# Designing a minibinder against an LTXXQ motif protein

The starting design is an 81-residue minibinder with three helices. Its target is an LTXXQ motif family protein from Roseivirga pacifica, or possibly one domain of it.

Target: MKRVIFIALFFTTVGLFAQDRRGPSPEEMERIKAAKVAFVTERLELDSKTAQKFWPIFNEYEEAKEKLGKEFFEKMVDDFGIHSLSREAEKLNDEQSEKLLALLLDKQEQQLSLEKDYMAKFAKVLSPKQVLLVHRFDSDFRRKLMNRFWDDKGRDNRGNPRGGGQ

Starting design: DLEEILIVFRYMVWEDILNGDTDDDNADQLAEEVAEMMTAQLGKRLGLSDDEKDEAFDILFEYFRNQYIFLVQNPPDFDSS

Predicted starting complex, target first:
Amino acid sequence: MKRVIFIALFFTTVGLFAQDRRGPSPEEMERIKAAKVAFVTERLELDSKTAQKFWPIFNEYEEAKEKLGKEFFEKMVDDFGIHSLSREAEKLNDEQSEKLLALLLDKQEQQLSLEKDYMAKFAKVLSPKQVLLVHRFDSDFRRKLMNRFWDDKGRDNRGNPRGGGQ
Amino acid sequence: DLEEILIVFRYMVWEDILNGDTDDDNADQLAEEVAEMMTAQLGKRLGLSDDEKDEAFDILFEYFRNQYIFLVQNPPDFDSS
């Protein structure tokens, strides 16, 4: 057996990949939260006075978004028996499809209301530019996480002479 | 490191679940990106040849694609209130 195949089979059958972890552990979520705090602080250029007012609001916002997402997912599973709309929509009859669409639109309306409420709260302690950056943080942080562990040689080397010579 | 890549993978799947965005294109995209990162790390640590990296990537991509689908179908218990 080739060395690589043995290594991959070991990871997939015994160790790193086959744990009973269904999602981020509480410890893993704390590590992600710490990374998010660092990212937000740097991007908004928060001083300590502003940070003291900002973080309670931001934490409430993040918890509210998570709650909304969990509630929608739980209803999708409990009421419709699916875990992925895109993958499993063909399992639904017309009545179920109509009801799930109504649930989805209701969730989207609640998301917009939540965003409006919290952007107004942020505006009381942040500049308009900073509030705009807060609104973009989910997508920007996702990109930051992927780039944090990405080997620069794989991405930054595409137009680089070293990448071309390898 | 490899553990941090796995933490990011689980977090990204979790975010896709919460956003209702767990289609096959997203599974393939995340699995590809994570398999590339992990192959690069293994290649550095073990001195893998280009052929060995290609083989590692193929195995890891299949693993992470299947793991994505598994996690979507077996999420953490949300109702622990």

The binder's first helix supplies much of the interface. Its Y11 lies among target M29, I32, F141 and L145, and its M12 meets target R142, L145 and M146. The second helix reaches target F149 and W150, the third follows the target's N-terminal helix, and the tail rests near target F73.

All structures and outcomes here come from prediction, and nothing has been measured. Each design adds mutations to the template, the best design so far. Mutations always refer to the binder.

1. What does L6F+A27M+E32D+E55R do, when L6, A27 and E32 make no lasting target contact and E55 only grazes target V4? The predicted effect is positive, and this becomes the template. F6 meets target F11 and V14, R55 settles against target V4, M27 brushes target R87, and D32 skims the loop around target R162. Added nonpolar contact with the N-terminal helix may explain the gain, though no single mutation can be credited.

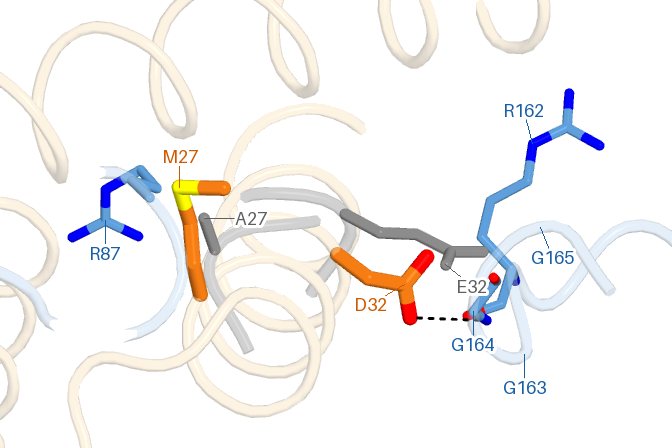
E32D and A27M near target R87 and R162 to G165, with old side chains gray, new ones orange and target residues blue. Throughout, dashed lines are the polar contacts of just the one model drawn; some don't hold up in repeat predictions, and the text doesn't count them.

2. M37, in the second helix, lies against target M146, F149 and W150, so how does M37I fare? The prediction is essentially unchanged, and the template stays. I37 keeps both aromatic partners but loses M146, which suggests that a shorter hydrophobic side chain suffices.

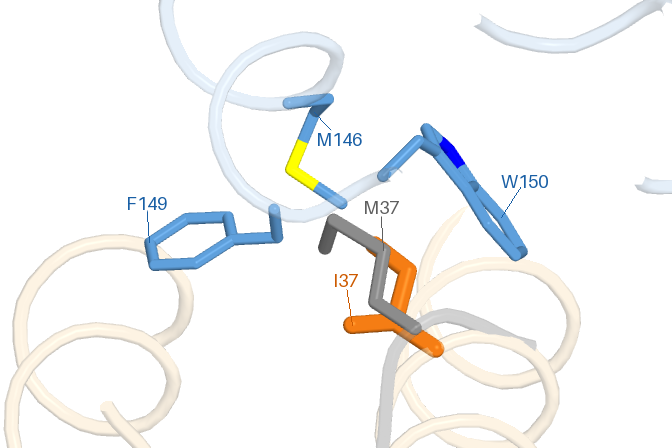
M37I beside target M146, F149 and W150.

3. E4 forms a salt bridge with target R31 and touches target F149, while M27 brushes target R87. What follows from E4Q+M27L? The design scores below the template and is dropped. Neutral Q4 keeps F149 but gives up the bridge, and L27 stays marginal. The lost charge pair may contribute, but contacts with target R3 and R22 also disappear elsewhere.

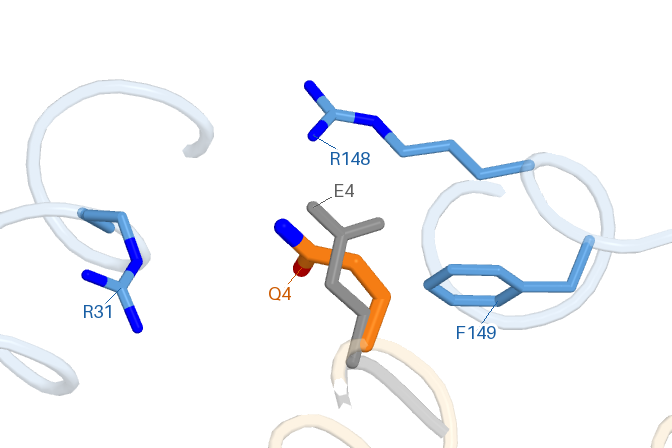
E4Q with target R31, R148 and F149.

4. How does D24T affect binding, given that D24 pairs with target R87 at the start of the second helix? The predicted effect is neutral, so D24 stays. T24 only skims target S86 and R87. The bridge seems dispensable, perhaps because water competes for such charges.

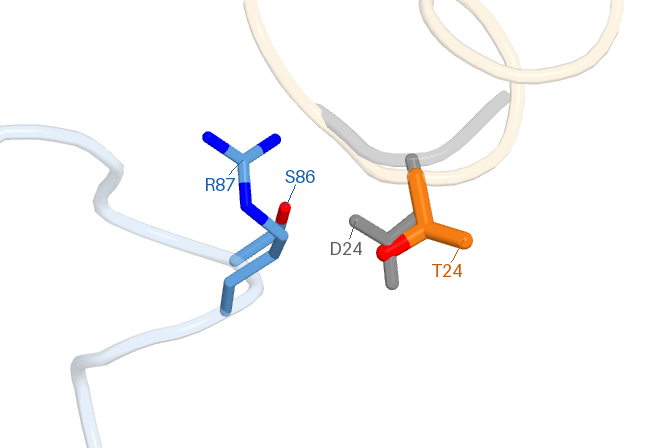
D24T near target S86 and R87.

5. Q67, in the third helix, hydrogen-bonds to target Q19. What happens with Q67M? It comes out level in the prediction and is not kept. M67 rests against target G15 and Q19, apparently trading the hydrogen bond for packing of similar value.

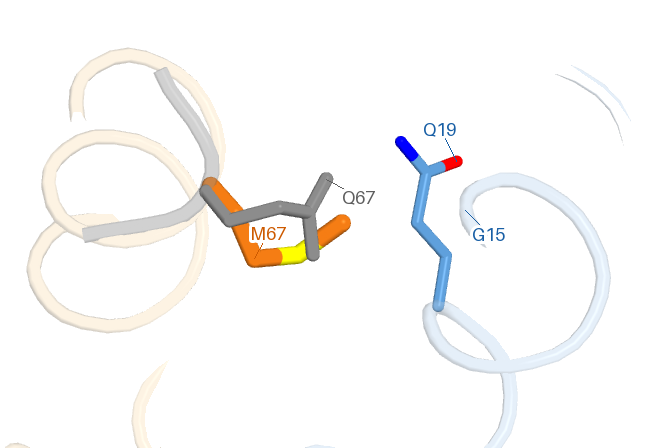
Q67M beside target G15 and Q19.

6. R10 pairs with target E28 but sits near the like-charged target R21. E36 touches target W150 and pairs with target R155, F57 meets target R162, and F70 meets target Q19. Where does R10L+E36P+F57A+F70L lead? It scores about even with the template, which remains. The binder shifts, and L10 lies along target R21, G23 and P24. P36 retains W150, A57 hardly reaches R162, and L70 loses contact. Relief of the repulsion at R21 could be offsetting the losses.

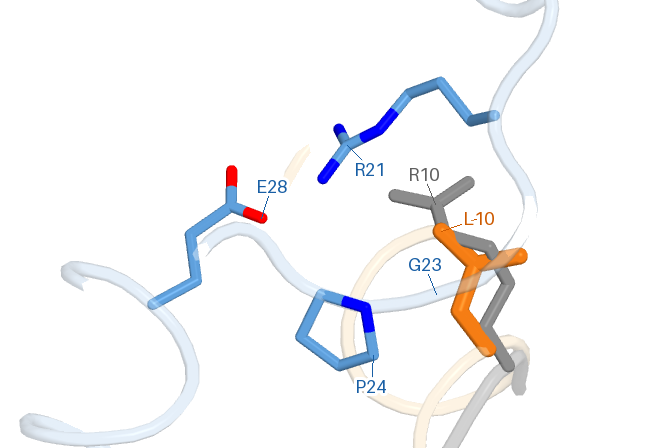
R10L with target R21, G23, P24 and E28.

7. What about Y68D+F78W, where Y68 grazes target R87 and F78, in the tail, lies against target K70, F73 and E74? The pair is predicted to impair binding and is discarded. D68 is out of contact, while W78 keeps K70 and F73, adds a backbone hydrogen bond to K70 and loses E74. The larger ring may fit awkwardly, or an aspartate may unsettle the third helix.

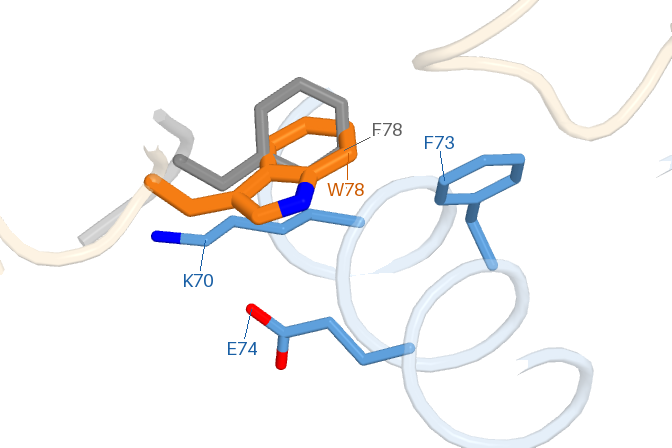
F78W against target K70, F73 and E74.

8. M37 covers target M146, F149 and W150, and F78 covers target K70, F73 and E74. How does M37D+F78Y compare? The prediction hardly moves, and the template stands. D37 leaves its hydrophobic partners for a salt bridge with target R148, and Y78 retains only E74. The new bridge may compensate for the lost packing.

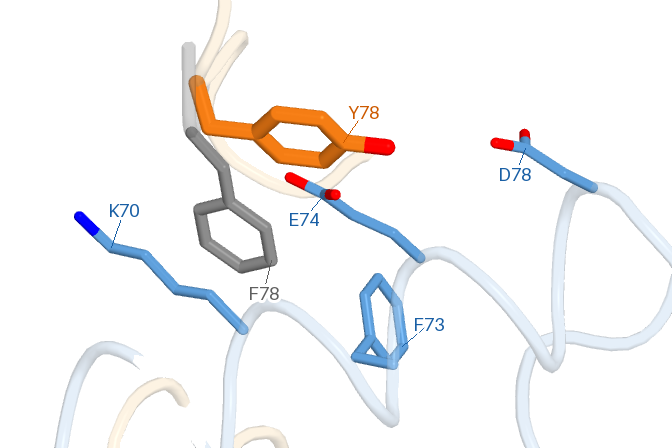
F78Y near target K70, F73, E74 and D78.

9. I17, late in the first helix, touches target F73. What does I17M change? It is predicted to improve binding and becomes the template. M17 touches the same ring, and nearby binder E15 gains a salt bridge with target R142. A flexible, unbranched side chain may fit F73 more comfortably and let the helix settle.

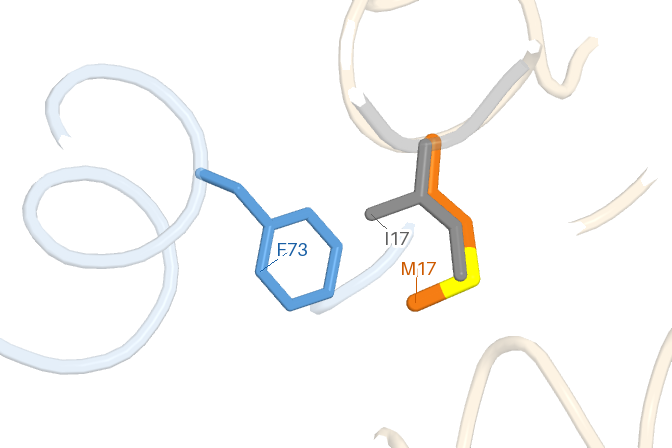
I17M beside target F73.

10. What comes of M37I+A40Y, with M37 against target M146, F149 and W150, and A40 just within reach of target W150 and D156? The design comes out ahead in the prediction and takes over as template. I37 keeps the same partners, while Y40 lies against target W150 and G154. Since M37I alone was neutral on an earlier template, the added aromatic surface is the likelier cause.

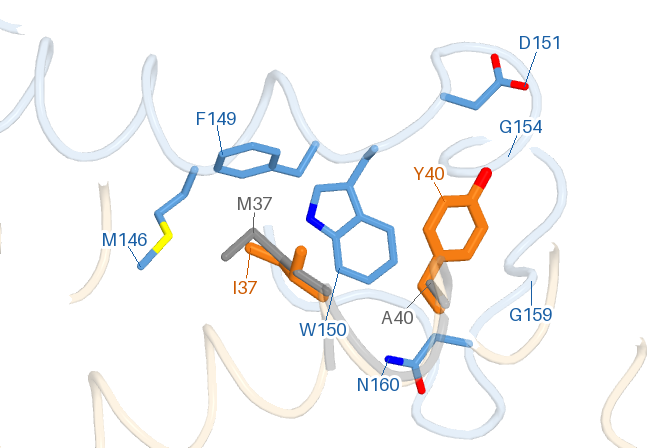
M37I and A40Y with target M146, F149, W150, D151, G154, G159 and N160.

11. M17 now meets target F73, and I37 meets target M146, F149 and W150. How does M17I+I37P turn out? The predicted effect is negative, so both are set aside. I17 still touches F73, but P37 loses M146, and the binder's bridges to target R31 and R142 vanish. Undoing I17M probably costs something, and proline may also distort the second helix.

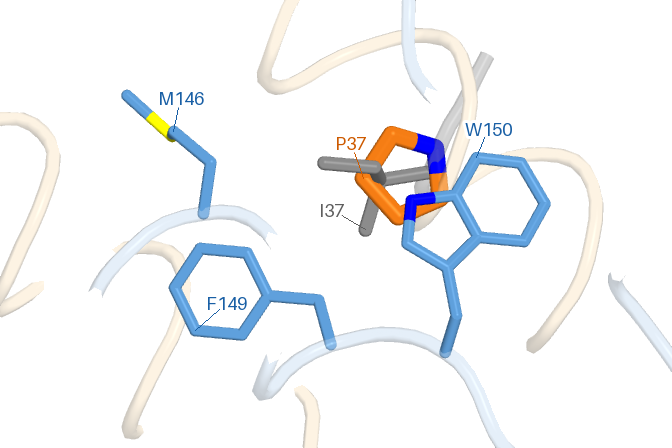
I37P near target M146, F149 and W150.

12. M12 sits against target R142, L145 and M146, sharing M146 with I37. What is the effect of M12F+I37L? It comes out behind in the prediction and is not adopted. Both new residues keep their predecessors' partners, but binder Y11 loses target L145 and binder E15 loses its bridge to R142. The rigid F12 ring may crowd its neighbours, although L37 could share the blame.

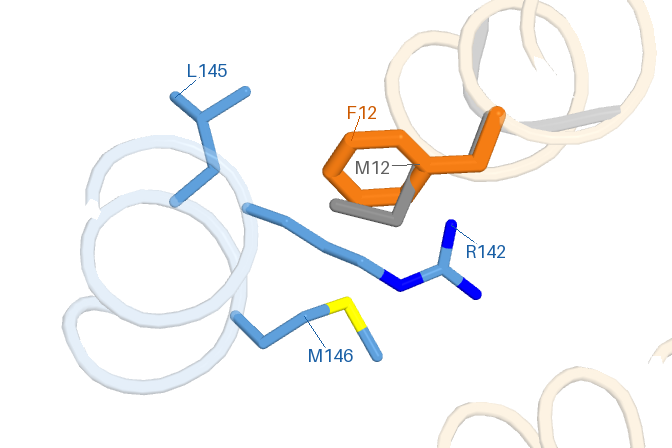
F12 in place of M12, against target R142, L145 and M146.

13. F6 touches target F11, and F57 touches target R162. What does F6M+F57L bring? There is no clear predicted change, and the template holds. Neither M6 nor L57 stays in touch with the target, so these aromatic contacts seem to contribute little here.

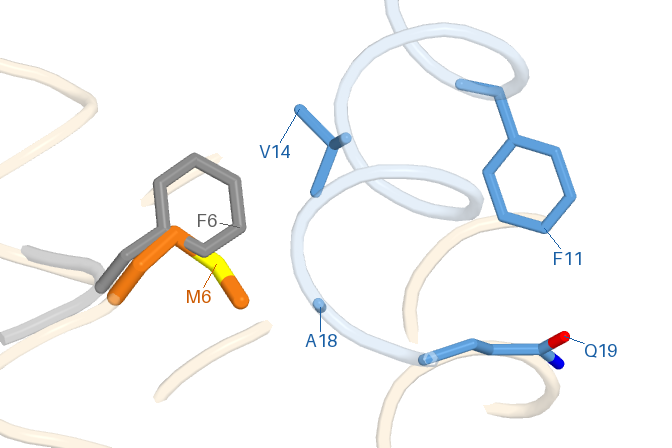
F6M near target F11, V14, A18 and Q19.

14. W14 meets target P24, M29 and E66, and E15 pairs with target R142 while lying near the like-charged target D138. E33 grazes target M146, and Q73 makes a backbone hydrogen bond with target H83. How does W14R+E15Q+E33S+Q73E fare? It ties, roughly, in the prediction and is not carried forward. R14 keeps only M29, Q15 skims E66 and R142, S33 remains marginal, and E73 rests against H83. Removing the repulsion from D138 may help, but the contacts do not fully explain this tolerance.

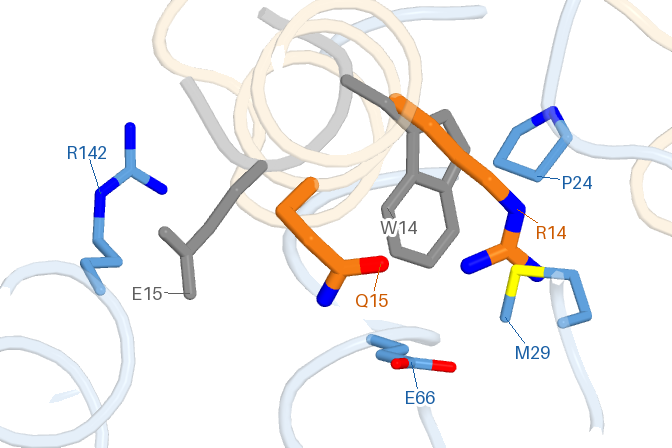
W14R and E15Q with target P24, M29, E66 and R142.

15. R10 touches target G23 and pairs with target E28, while Y63, in the third helix, meets target F11 and G15. What results from R10E+Y63W? The design scores above the template and replaces it. E10 bridges to target R21 and lies along G23 and P24, despite the like charge of E28. W63 adds target V14 and a hydrogen bond to the backbone of F11. Either the new charge pairing or the broader ring could be responsible. Binder E4 loses its bridge to target R31, so that pair appears not to be essential.

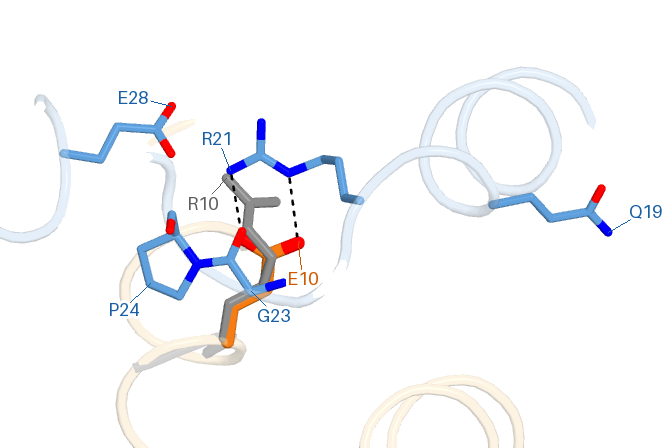
R10E with target Q19, R21, G23, P24 and E28.

16. K53 and D54 only brush target G163 and R162, respectively. What does K53A+D54E do? Predicted binding stays about the same, and the template is retained. Neither new residue holds a target contact, consistent with this stretch being peripheral.

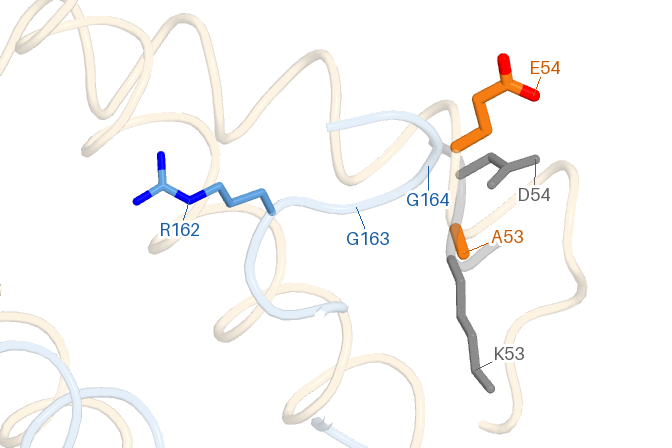
K53A and D54E near target R162, G163 and G164.

The best design overall is number 15, carrying L6F+R10E+I17M+A27M+E32D+M37I+A40Y+E55R+Y63W. It scores far above the start, and its interface is predicted with confidence.

Final design: DLEEIFIVFEYMVWEDMLNGDTDDDNMDQLADEVAEIMTYQLGKRLGLSDDEKDRAFDILFEWFRNQYIFLVQNPPDFDSS

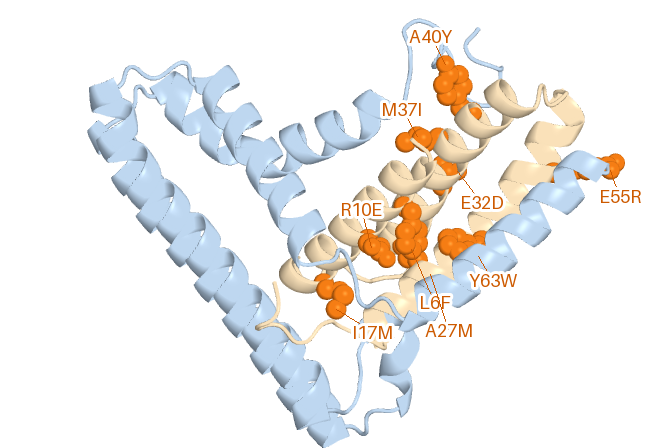
The final complex, with the target pale blue, the binder pale orange and side chains that differ from the start as orange spheres.

The predictions favor a binder that covers the target's nonpolar patches. Binder Y11 and M12 anchor the first helix around target F141, L145 and M146, although Y11 was never varied. The clearest single preference is methionine over isoleucine at position 17, facing target F73. Aromatic side chains at 40, against target W150, and at 63, against target F11 and V14, each arrived in a favorable pair of mutations. Position 37 accepts methionine or isoleucine beside target F149.

Around that core, the favored design sets acidic residues against target arginines: E10 with R21, E4 with R148, and E15 and D16 with R142. Individual bridges can be expendable, as D24 shows, and positions 53, 54 and 57 seem to offer little. The predictions argue against the combinations that put a ring at 12, proline at 37, glutamine at 4, or aspartate at 68 with tryptophan at 78, though none of these mutations was tested alone.